Antibody substitutions against a Brevibacillus lipoyl-binding domain-containing protein

Target sequence: MVLKDEIIARLAGTIQQISCQTGEYVQEGETLFVLVSQEGETIPVISRVSGKVGELEVELGEDVIAGMILTVVYME

Starting antibody Fv, numbered sequentially along each chain: VH: EVQLVESGGGLVQPGRSLRLSCAASGFDFSIYIMHWVRQVPGKGLEWVSGISIDGATTGYVKSVKGRFTISRDNAKNSLYLQMNSLRAEDTALYYCVKMPLGFSSSDDSESWGQGTLVTVSS VL: DIQMTQSPSTLSASVGDRVTITCRASQSIRNRLAWYQQKPGKAPKFLIYKASNLQRGTPSRFSGSGDGTEFSLTISSLQPDDFATYYCLEYLKISRTFGQGTKVEIK

This is the structural model for those sequences.
Amino acid sequence: MVLKDEIIARLAGTIQQISCQTGEYVQEGETLFVLVSQEGETIPVISRVSGKVGELEVELGEDVIAGMILTVVYME
Amino acid sequence: EVQLVESGGGLVQPGRSLRLSCAASGFDFSIYIMHWVRQVPGKGLEWVSGISIDGATTGYVKSVKGRFTISRDNAKNSLYLQMNSLRAEDTALYYCVKMPLGFSSSDDSESWGQGTLVTVSS
Amino acid sequence: DIQMTQSPSTLSASVGDRVTITCRASQSIRNRLAWYQQKPGKAPKFLIYKASNLQRGTPSRFSGSGDGTEFSLTISSLQPDDFATYYCLEYLKISRTFGQGTKVEIK
Repeated sequence: MVLKDEIIARLAGTIQQISCQTGEYVQEGETLFVLVSQEGETIPVISRVSGKVGELEVELGEDVIAGMILTVVYME
Repeated sequence: EVQLVESGGGLVQPGRSLRLSCAASGFDFSIYIMHWVRQVPGKGLEWVSGISIDGATTGYVKSVKGRFTISRDNAKNSLYLQMNSLRAEDTALYYCVKMPLGFSSSDDSESWGQGTLVTVSS
Repeated sequence: DIQMTQSPSTLSASVGDRVTITCRASQSIRNRLAWYQQKPGKAPKFLIYKASNLQRGTPSRFSGSGDGTEFSLTISSLQPDDFATYYCLEYLKISRTFGQGTKVEIK
């Protein structure tokens, strides 16, 4: 069984920063993405678990909606 | 496990309204984008509408824009479709669908209800 | 709005044949294309995501290709279980536009 945590956008916005890459091991609490909301607020998207980053579903500058998966973190 | 139960279909005359409901259970409804998809028997699949987890983003197929309204109530684990000014071409089996944006190797990424039949006829 | 044009509408083939189904998007959808299989009376079954990635449980005889606007699904050696209707689906944003479907029938 592969345990995973789906990292989703909680608000609509634009991907301002990507701070992780596929295959990278990340720690709980580490920032993976930064969104800019429609109101201009910067919002960090953090990992809630430690694990290996899967494929990135988004690119820098891409518009996203709430509920969109940005990546998956696989726990070992 | 995951269950999606549609209701509210039936036989109605053109120009009338129906409200479809979908009761969700077995998963955290509040974190999944939800959709309505319809299929005329013997025909292809047609996406009707989708809604983001906070309800702020909605989408509609062109033929239903202005007539149908999708909504959700995360506290009640429920998805809705208000269908106004119904036409004969809206006749179909309507599915409530959990259809994620993004991908997982697990078997829990997508789920379909059994559907509720809407028939629009004089 | 994004339109998905799928061809052919019907394809007659024999077991063992190589078959190819194509799908064209009216504007770039990058690699956000999925392929589904549907048999009569059943919900669609998810086969391929991101144009070319096999979903877990999809037999290796299935492959997908394409990027931008032009996509294809290939079955390298058709098996009896593969006679079904296939749909492409774009999933770039909130919309989920299906192609018209391709029915793969026994010749």

All structures and changes in binding described here are computed predictions, not measurements.

1. Q: How does heavy I33A with F103S compare with the starting design, the first incumbent? A: It is a far poorer predicted binder, with no reliable pose. In the incumbent, I33 in CDR-H1 rests on target I65 and G67, while F103 in CDR-H3 only grazes the target. Alanine probably leaves a hydrophobic gap, though either substitution could be responsible.

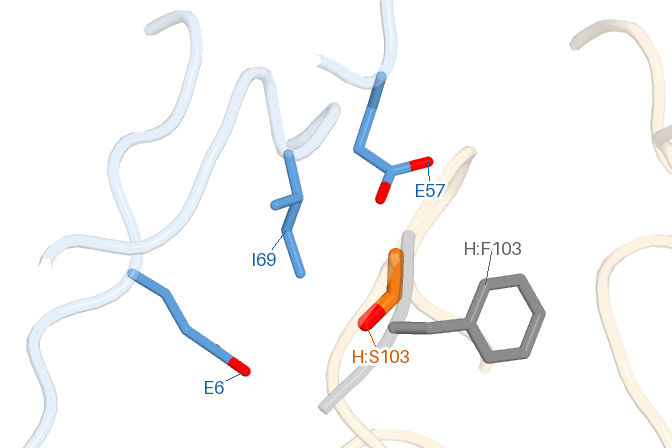
Heavy F103S near target E6, E57 and I69, with the old side chain gray, the new one orange and the target blue. Throughout, dashed lines are the polar contacts of just the one model drawn; the text counts only contacts that most of the models share.

2. Q: What follows from heavy I53V and F103V? A: The modelled interface deteriorates sharply, leaving no dependable placement. I53 in CDR-H2 ordinarily lies against target A66 and G67, with a backbone hydrogen bond to A66. Valine could keep that bond, so reduced side-chain bulk at either position is a plausible cause.

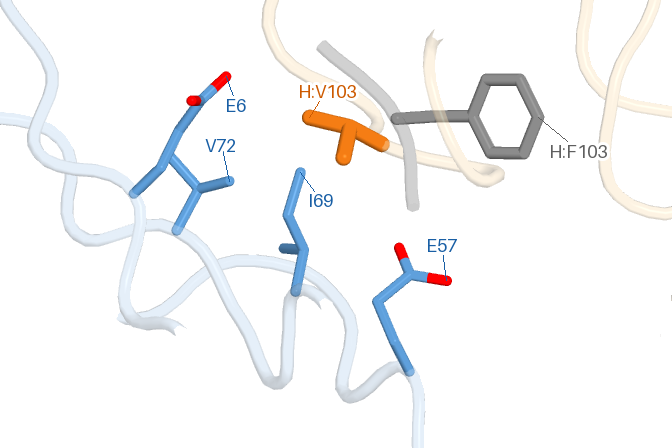
Heavy F103V, overlaid on the earlier pose, near target E57, I69 and V72.

3. Q: What about heavy Y32R, S52Y and S106K with light R32M? A: The set is predicted to be severely damaging, and the pose becomes uncertain. Tyrosine may crowd target A66, which heavy S52 touches, and methionine cannot reproduce light R32's side-chain hydrogen bond to the target E57 backbone. Heavy Y32 and S106 have no lasting contacts to lose.

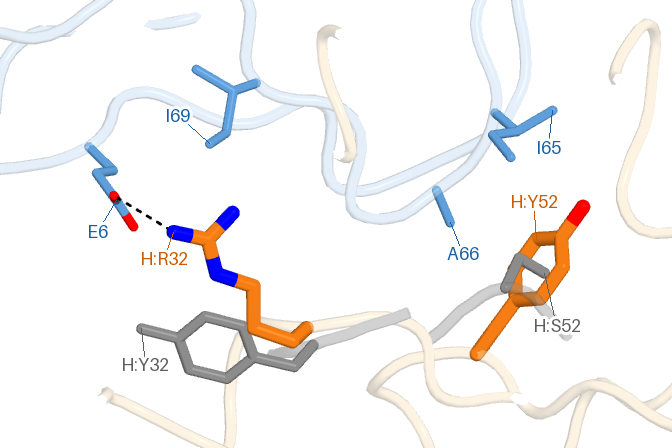
Heavy S52Y and Y32R near target E6, I65, A66 and I69.

4. Q: How do heavy S52R and I53G fare in CDR-H2? A: They are expected to hurt badly, and no convincing complex forms. Both original residues touch target A66. Arginine may be too large there, while glycine removes the packing side chain and may loosen the hydrogen-bonded backbone.

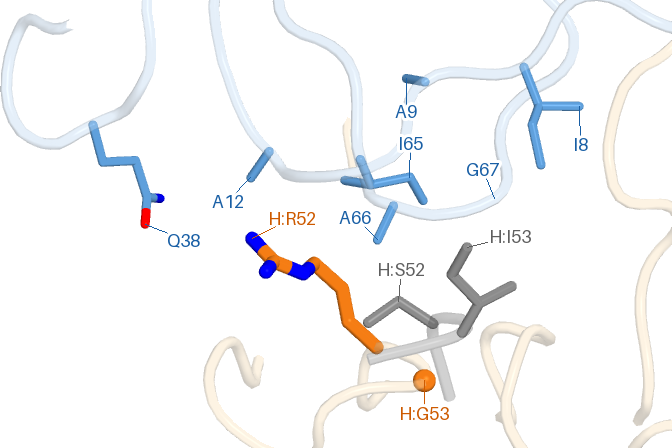
Heavy I53G and S52R near target I65, A66 and G67.

5. Q: What do heavy S104Q and E110G with light K93N and I94T do? A: Predicted binding is poorer. Heavy Q104 reaches target I69, light T94 still touches target I65, and heavy position 110 stays out of contact. In CDR-L3, however, N93 gives up lysine's salt bridge to target E62 and hydrogen bond to the D63 backbone, the likeliest cost.

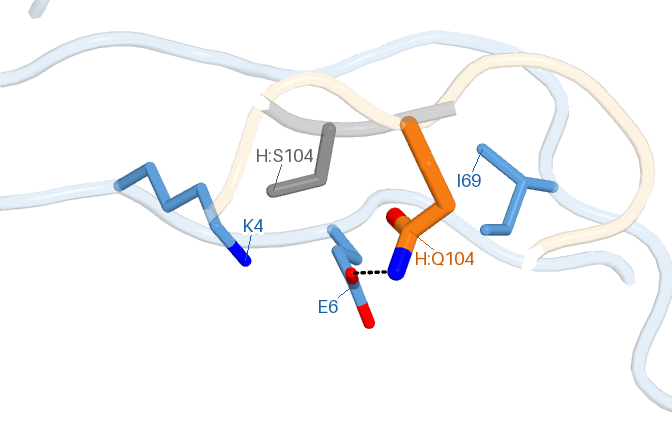
Heavy S104Q near target K4, E6 and I69.

6. Q: And heavy I33T with L101D? A: This variant is a much poorer predicted binder, without a trustworthy pose. Threonine shrinks and polarizes the contact with target I65 and G67, and aspartate puts charge where leucine brushes target I69. Their effects cannot be separated.

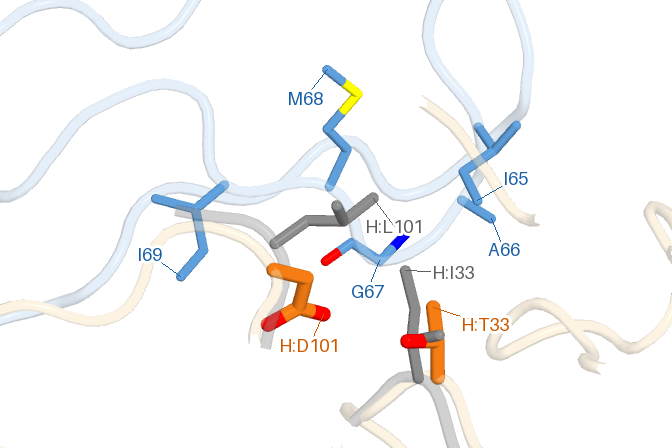
Heavy I33T and L101D near target I65, G67 and I69.

7. Q: What happens with heavy G102R and light I94R? A: The modelled interface improves, and this variant becomes the incumbent. Where glycine skims target I69, heavy R102 lies along target E57 and M68, hydrogen-bonds to the E57 backbone and pairs with E62. Heavy D107 also gains a salt bridge to target K4. These gains apparently outweigh light-chain losses: position 94 leaves target I65, R30 loses target E62, and K93 loses the target D63 backbone.

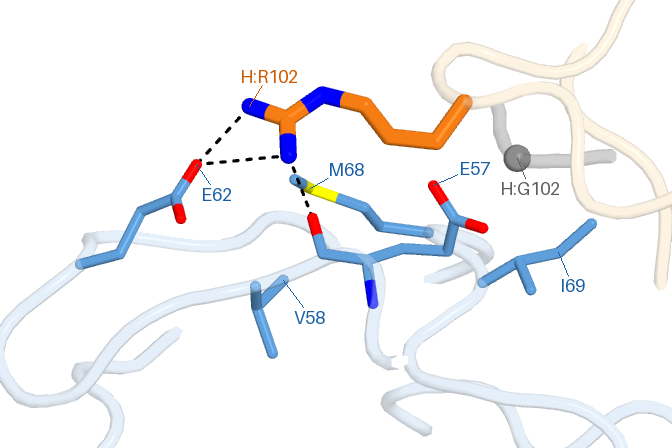
Heavy G102R near target E57, E62 and M68.

8. Q: How does the incumbent respond to heavy I33V and D54E? A: Predicted binding falls steeply, with no settled pose. Valine shortens the side chain on target I65 and G67, while glutamate lengthens the one on target A66. The fit here may be too close for even conservative substitutions.

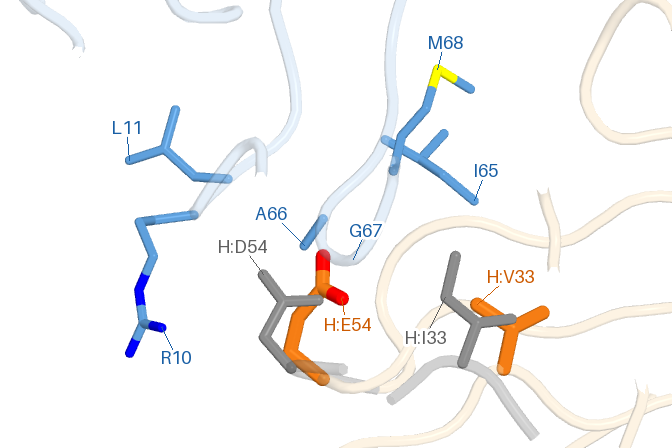
Heavy I33V and D54E near target I65, A66 and G67.

9. Q: What is the effect of heavy I31D with light K50R? A: The pair is expected to hurt. Heavy D31 turns a faint contact with target I8 and R10 into a salt bridge to R10. In CDR-L2, lysine bridges target E55 and E57, whereas arginine bridges only E57 and merely touches E55. The new ion pair may not repay the lost one.

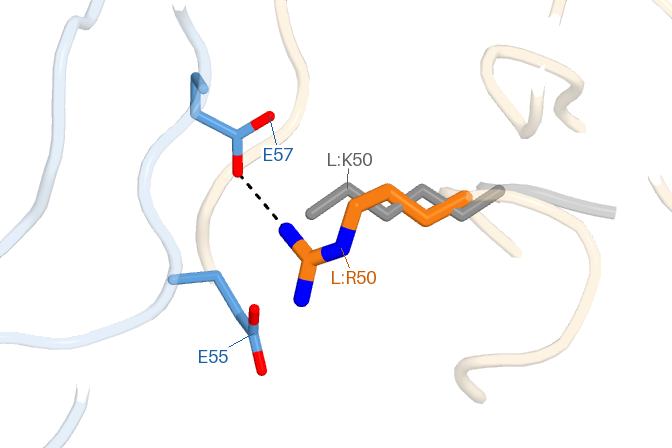
Light K50R near target E55 and E57.

10. Q: Where do heavy S52F and T57S lead? A: The modelled interface deteriorates greatly, and its geometry is unresolved. Phenylalanine probably overfills serine's space against target I65 and A66, while T57S removes a methyl group from a CDR-H2 residue touching I65.

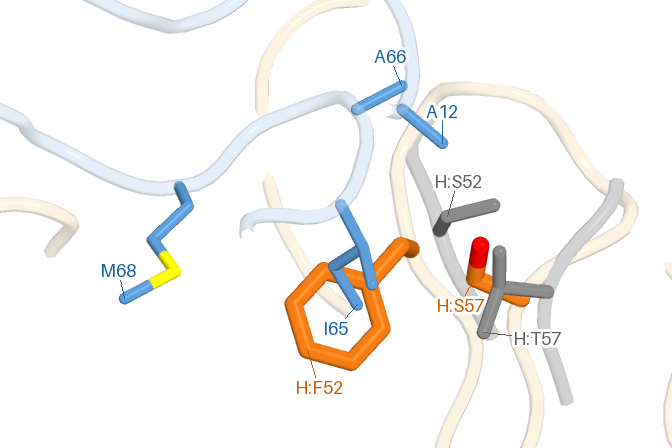
Heavy S52F and T57S, overlaid on the earlier pose, near target I65 and A66.

11. Q: What comes of heavy L101E with light R94L? A: They are predicted to be advantageous and are carried forward. Light L94 restores hydrophobic packing on target I65, as heavy position 101 shifts from I65 to M68. Light R30 regains target E62, and heavy D108 pairs with target K4, though near the like-charged E6. Leucine plausibly contributes, but is not tested alone.

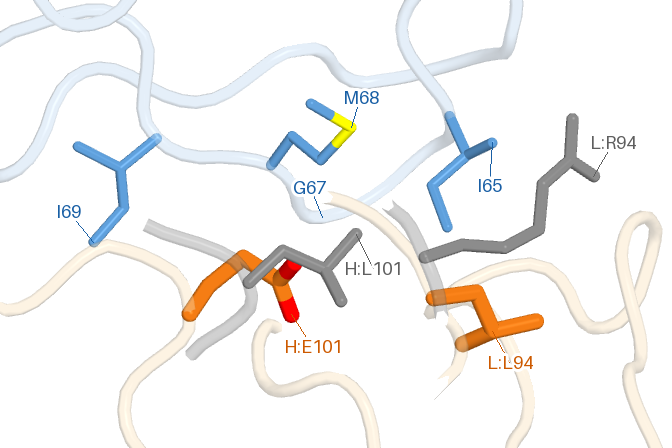
Heavy L101E and light R94L near target I65 and M68.

12. Q: What about heavy S104I and E110D? A: They are predicted to be tolerated, with little change, so the incumbent stays. Position 104 keeps target V72 and trades a backbone hydrogen bond to target Y74 for packing on E57 and I69, apparently an even exchange. Position 110 remains uninvolved.

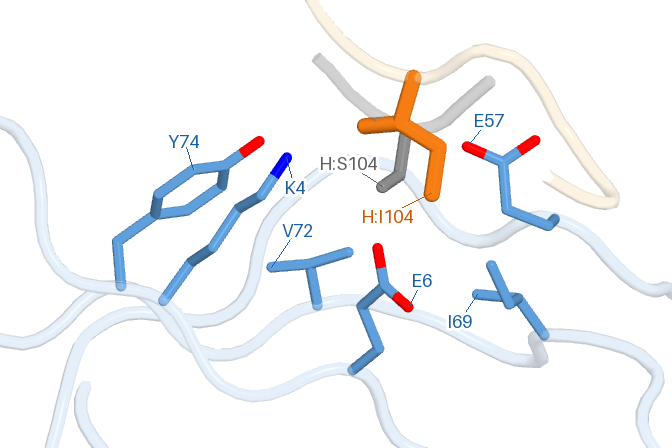
Heavy S104I near target E57, I69, V72 and Y74.

13. Q: How do heavy S52I, E101M and S104I fare with light R30H? A: The result is a far poorer predicted binder that cannot be placed reliably. S104I is tolerated in variant 12, so suspicion falls on added bulk against target A66, the altered residue on target M68, or loss of light R30's salt bridge to target E62.

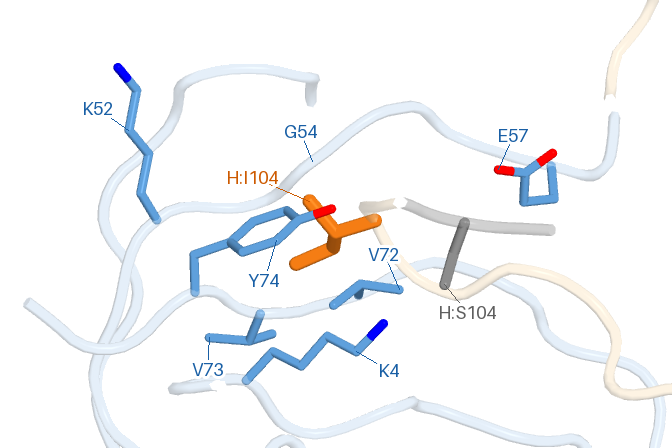
Heavy S104I, overlaid on the earlier pose, near target E57, V72 and Y74.

14. Q: What results from heavy E101I, R102G and E110D with light L92G? A: This is a better predicted binder and becomes the incumbent. Heavy I101 settles on target E6 and I69 instead of M68, and heavy 110 and light 92 make no stable contact. Heavy G102 and light R30 no longer bridge to target E62, while heavy D108 loses target K4 and S104 its bond to target Y74. Hydrophobic packing, perhaps eased by glycine's flexibility, may compensate, but the contacts do not fully explain the gain.

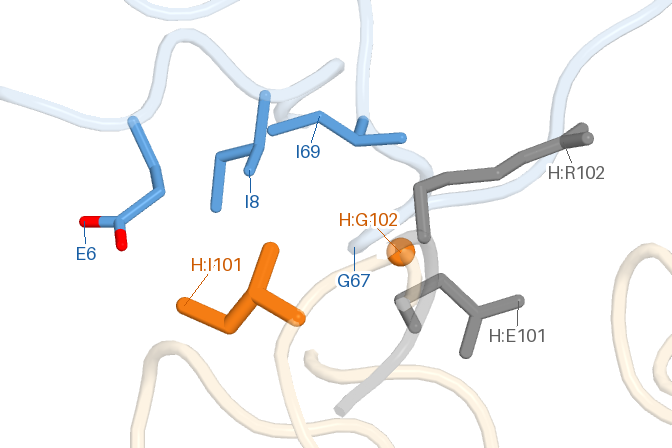
Heavy E101I and R102G, with the old binder overlaid on the new pose, near target E6, I8 and I69.

15. Q: What do heavy I33V and S104K do? A: They are expected to hurt considerably. K104 gains a salt bridge to target E6, but V33 keeps only target G67, losing I65. Heavy I31 also leaves target I8, and I101 leaves target E6 and I69. The added charge pair seemingly cannot replace this packing.

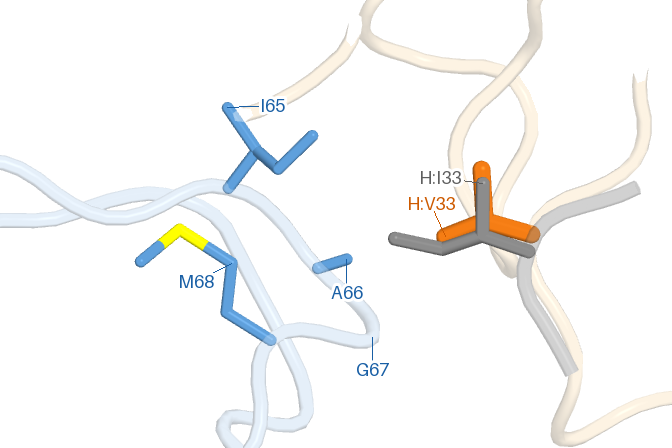
Heavy I33V near target I65, A66 and G67.

16. Q: And heavy I101E with S104I? A: The modelled interface deteriorates markedly. E101 loses target E6 and only brushes I69, while I104 finds no consistent partner. Both residues appear in variant 12 without predicted harm, so their effect probably depends on the surrounding loop, which now has glycine at 102.

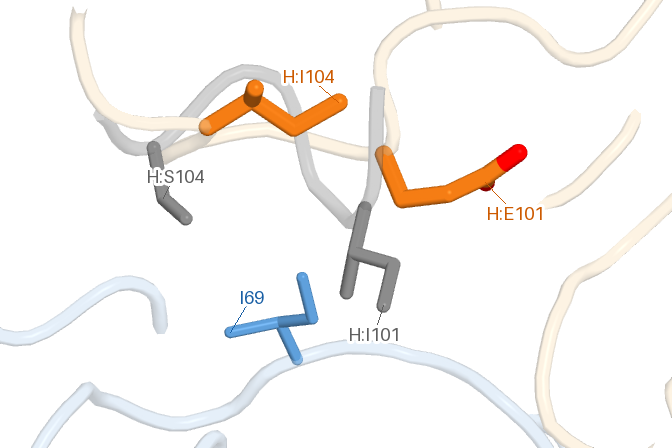
Heavy I101E and S104I, with the old binder overlaid on the new pose, near target I69.

17. Q: What follows from heavy I31P and G102T? A: The pair is predicted to be highly damaging. Proline retains little of isoleucine's packing on target I8, T102 grazes target E57 instead of I69, and heavy I101 loses target E6. Both replacements restrict the backbone, which may misposition the loops.

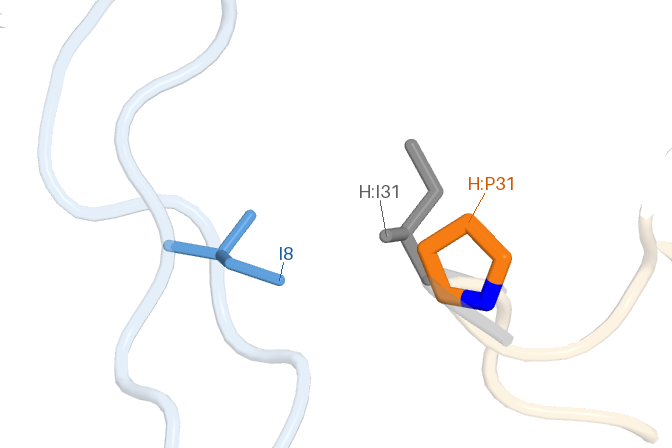
Heavy I31P near target I8.

18. Q: What about heavy I53G, I101A and D108N with light L94K? A: Predicted binding is far poorer, with no credible pose. Asparagine removes a negative charge near target E6, but the other substitutions strip hydrophobic side chains from target A66, G67, I69 and I65, probably a greater cost.

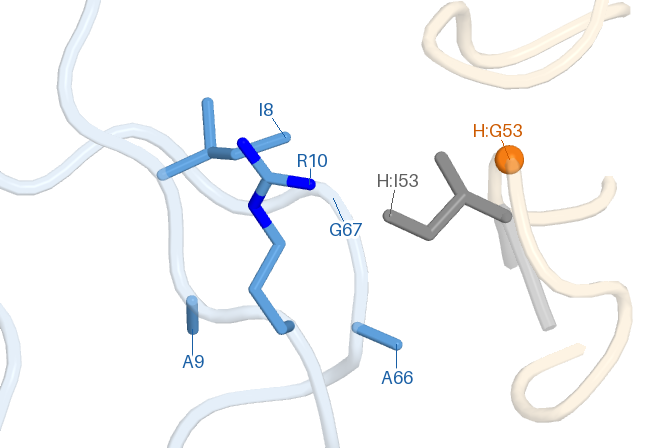
Heavy I53G, overlaid on the earlier pose, near target A66 and G67.

The best design overall is variant 14, a far better predicted binder than the start, with a confidently modelled interface. Its net substitutions are heavy L101I and E110D and light L92G and I94L.

Its sequence: VH: EVQLVESGGGLVQPGRSLRLSCAASGFDFSIYIMHWVRQVPGKGLEWVSGISIDGATTGYVKSVKGRFTISRDNAKNSLYLQMNSLRAEDTALYYCVKMPIGFSSSDDSDSWGQGTLVTVSS VL: DIQMTQSPSTLSASVGDRVTITCRASQSIRNRLAWYQQKPGKAPKFLIYKASNLQRGTPSRFSGSGDGTEFSLTISSLQPDDFATYYCLEYGKLSRTFGQGTKVEIK

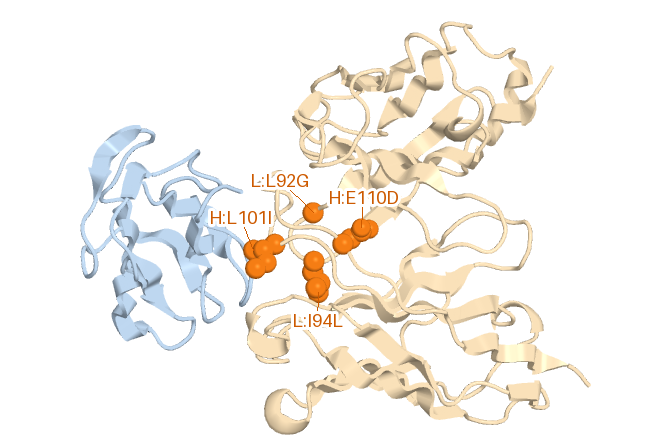
The final complex, target pale blue and binder pale orange, with side chains that differ from the start as orange spheres.

The predictions favor close hydrophobic cover of the target loop from I65 to I69: isoleucine at heavy 33, 53 and 101 and leucine at light 94, with heavy I31 on target I8. Heavy S52, D54 and T57 complete the fit, along with the backbone hydrogen bond from heavy I53 to target A66. The target's acidic side suits basic residues, with light K50 on E55 and E57, light R30 on E59, and light K93 on the D63 backbone. Heavy 101 and 102 appear to depend on each other, with isoleucine and glycine the best pairing seen.

The predictions argue against shrinking heavy 33 or 53, enlarging heavy 52, or giving up hydrophobic packing to add a salt bridge. Because every variant combines substitutions, these single-position preferences remain inferences.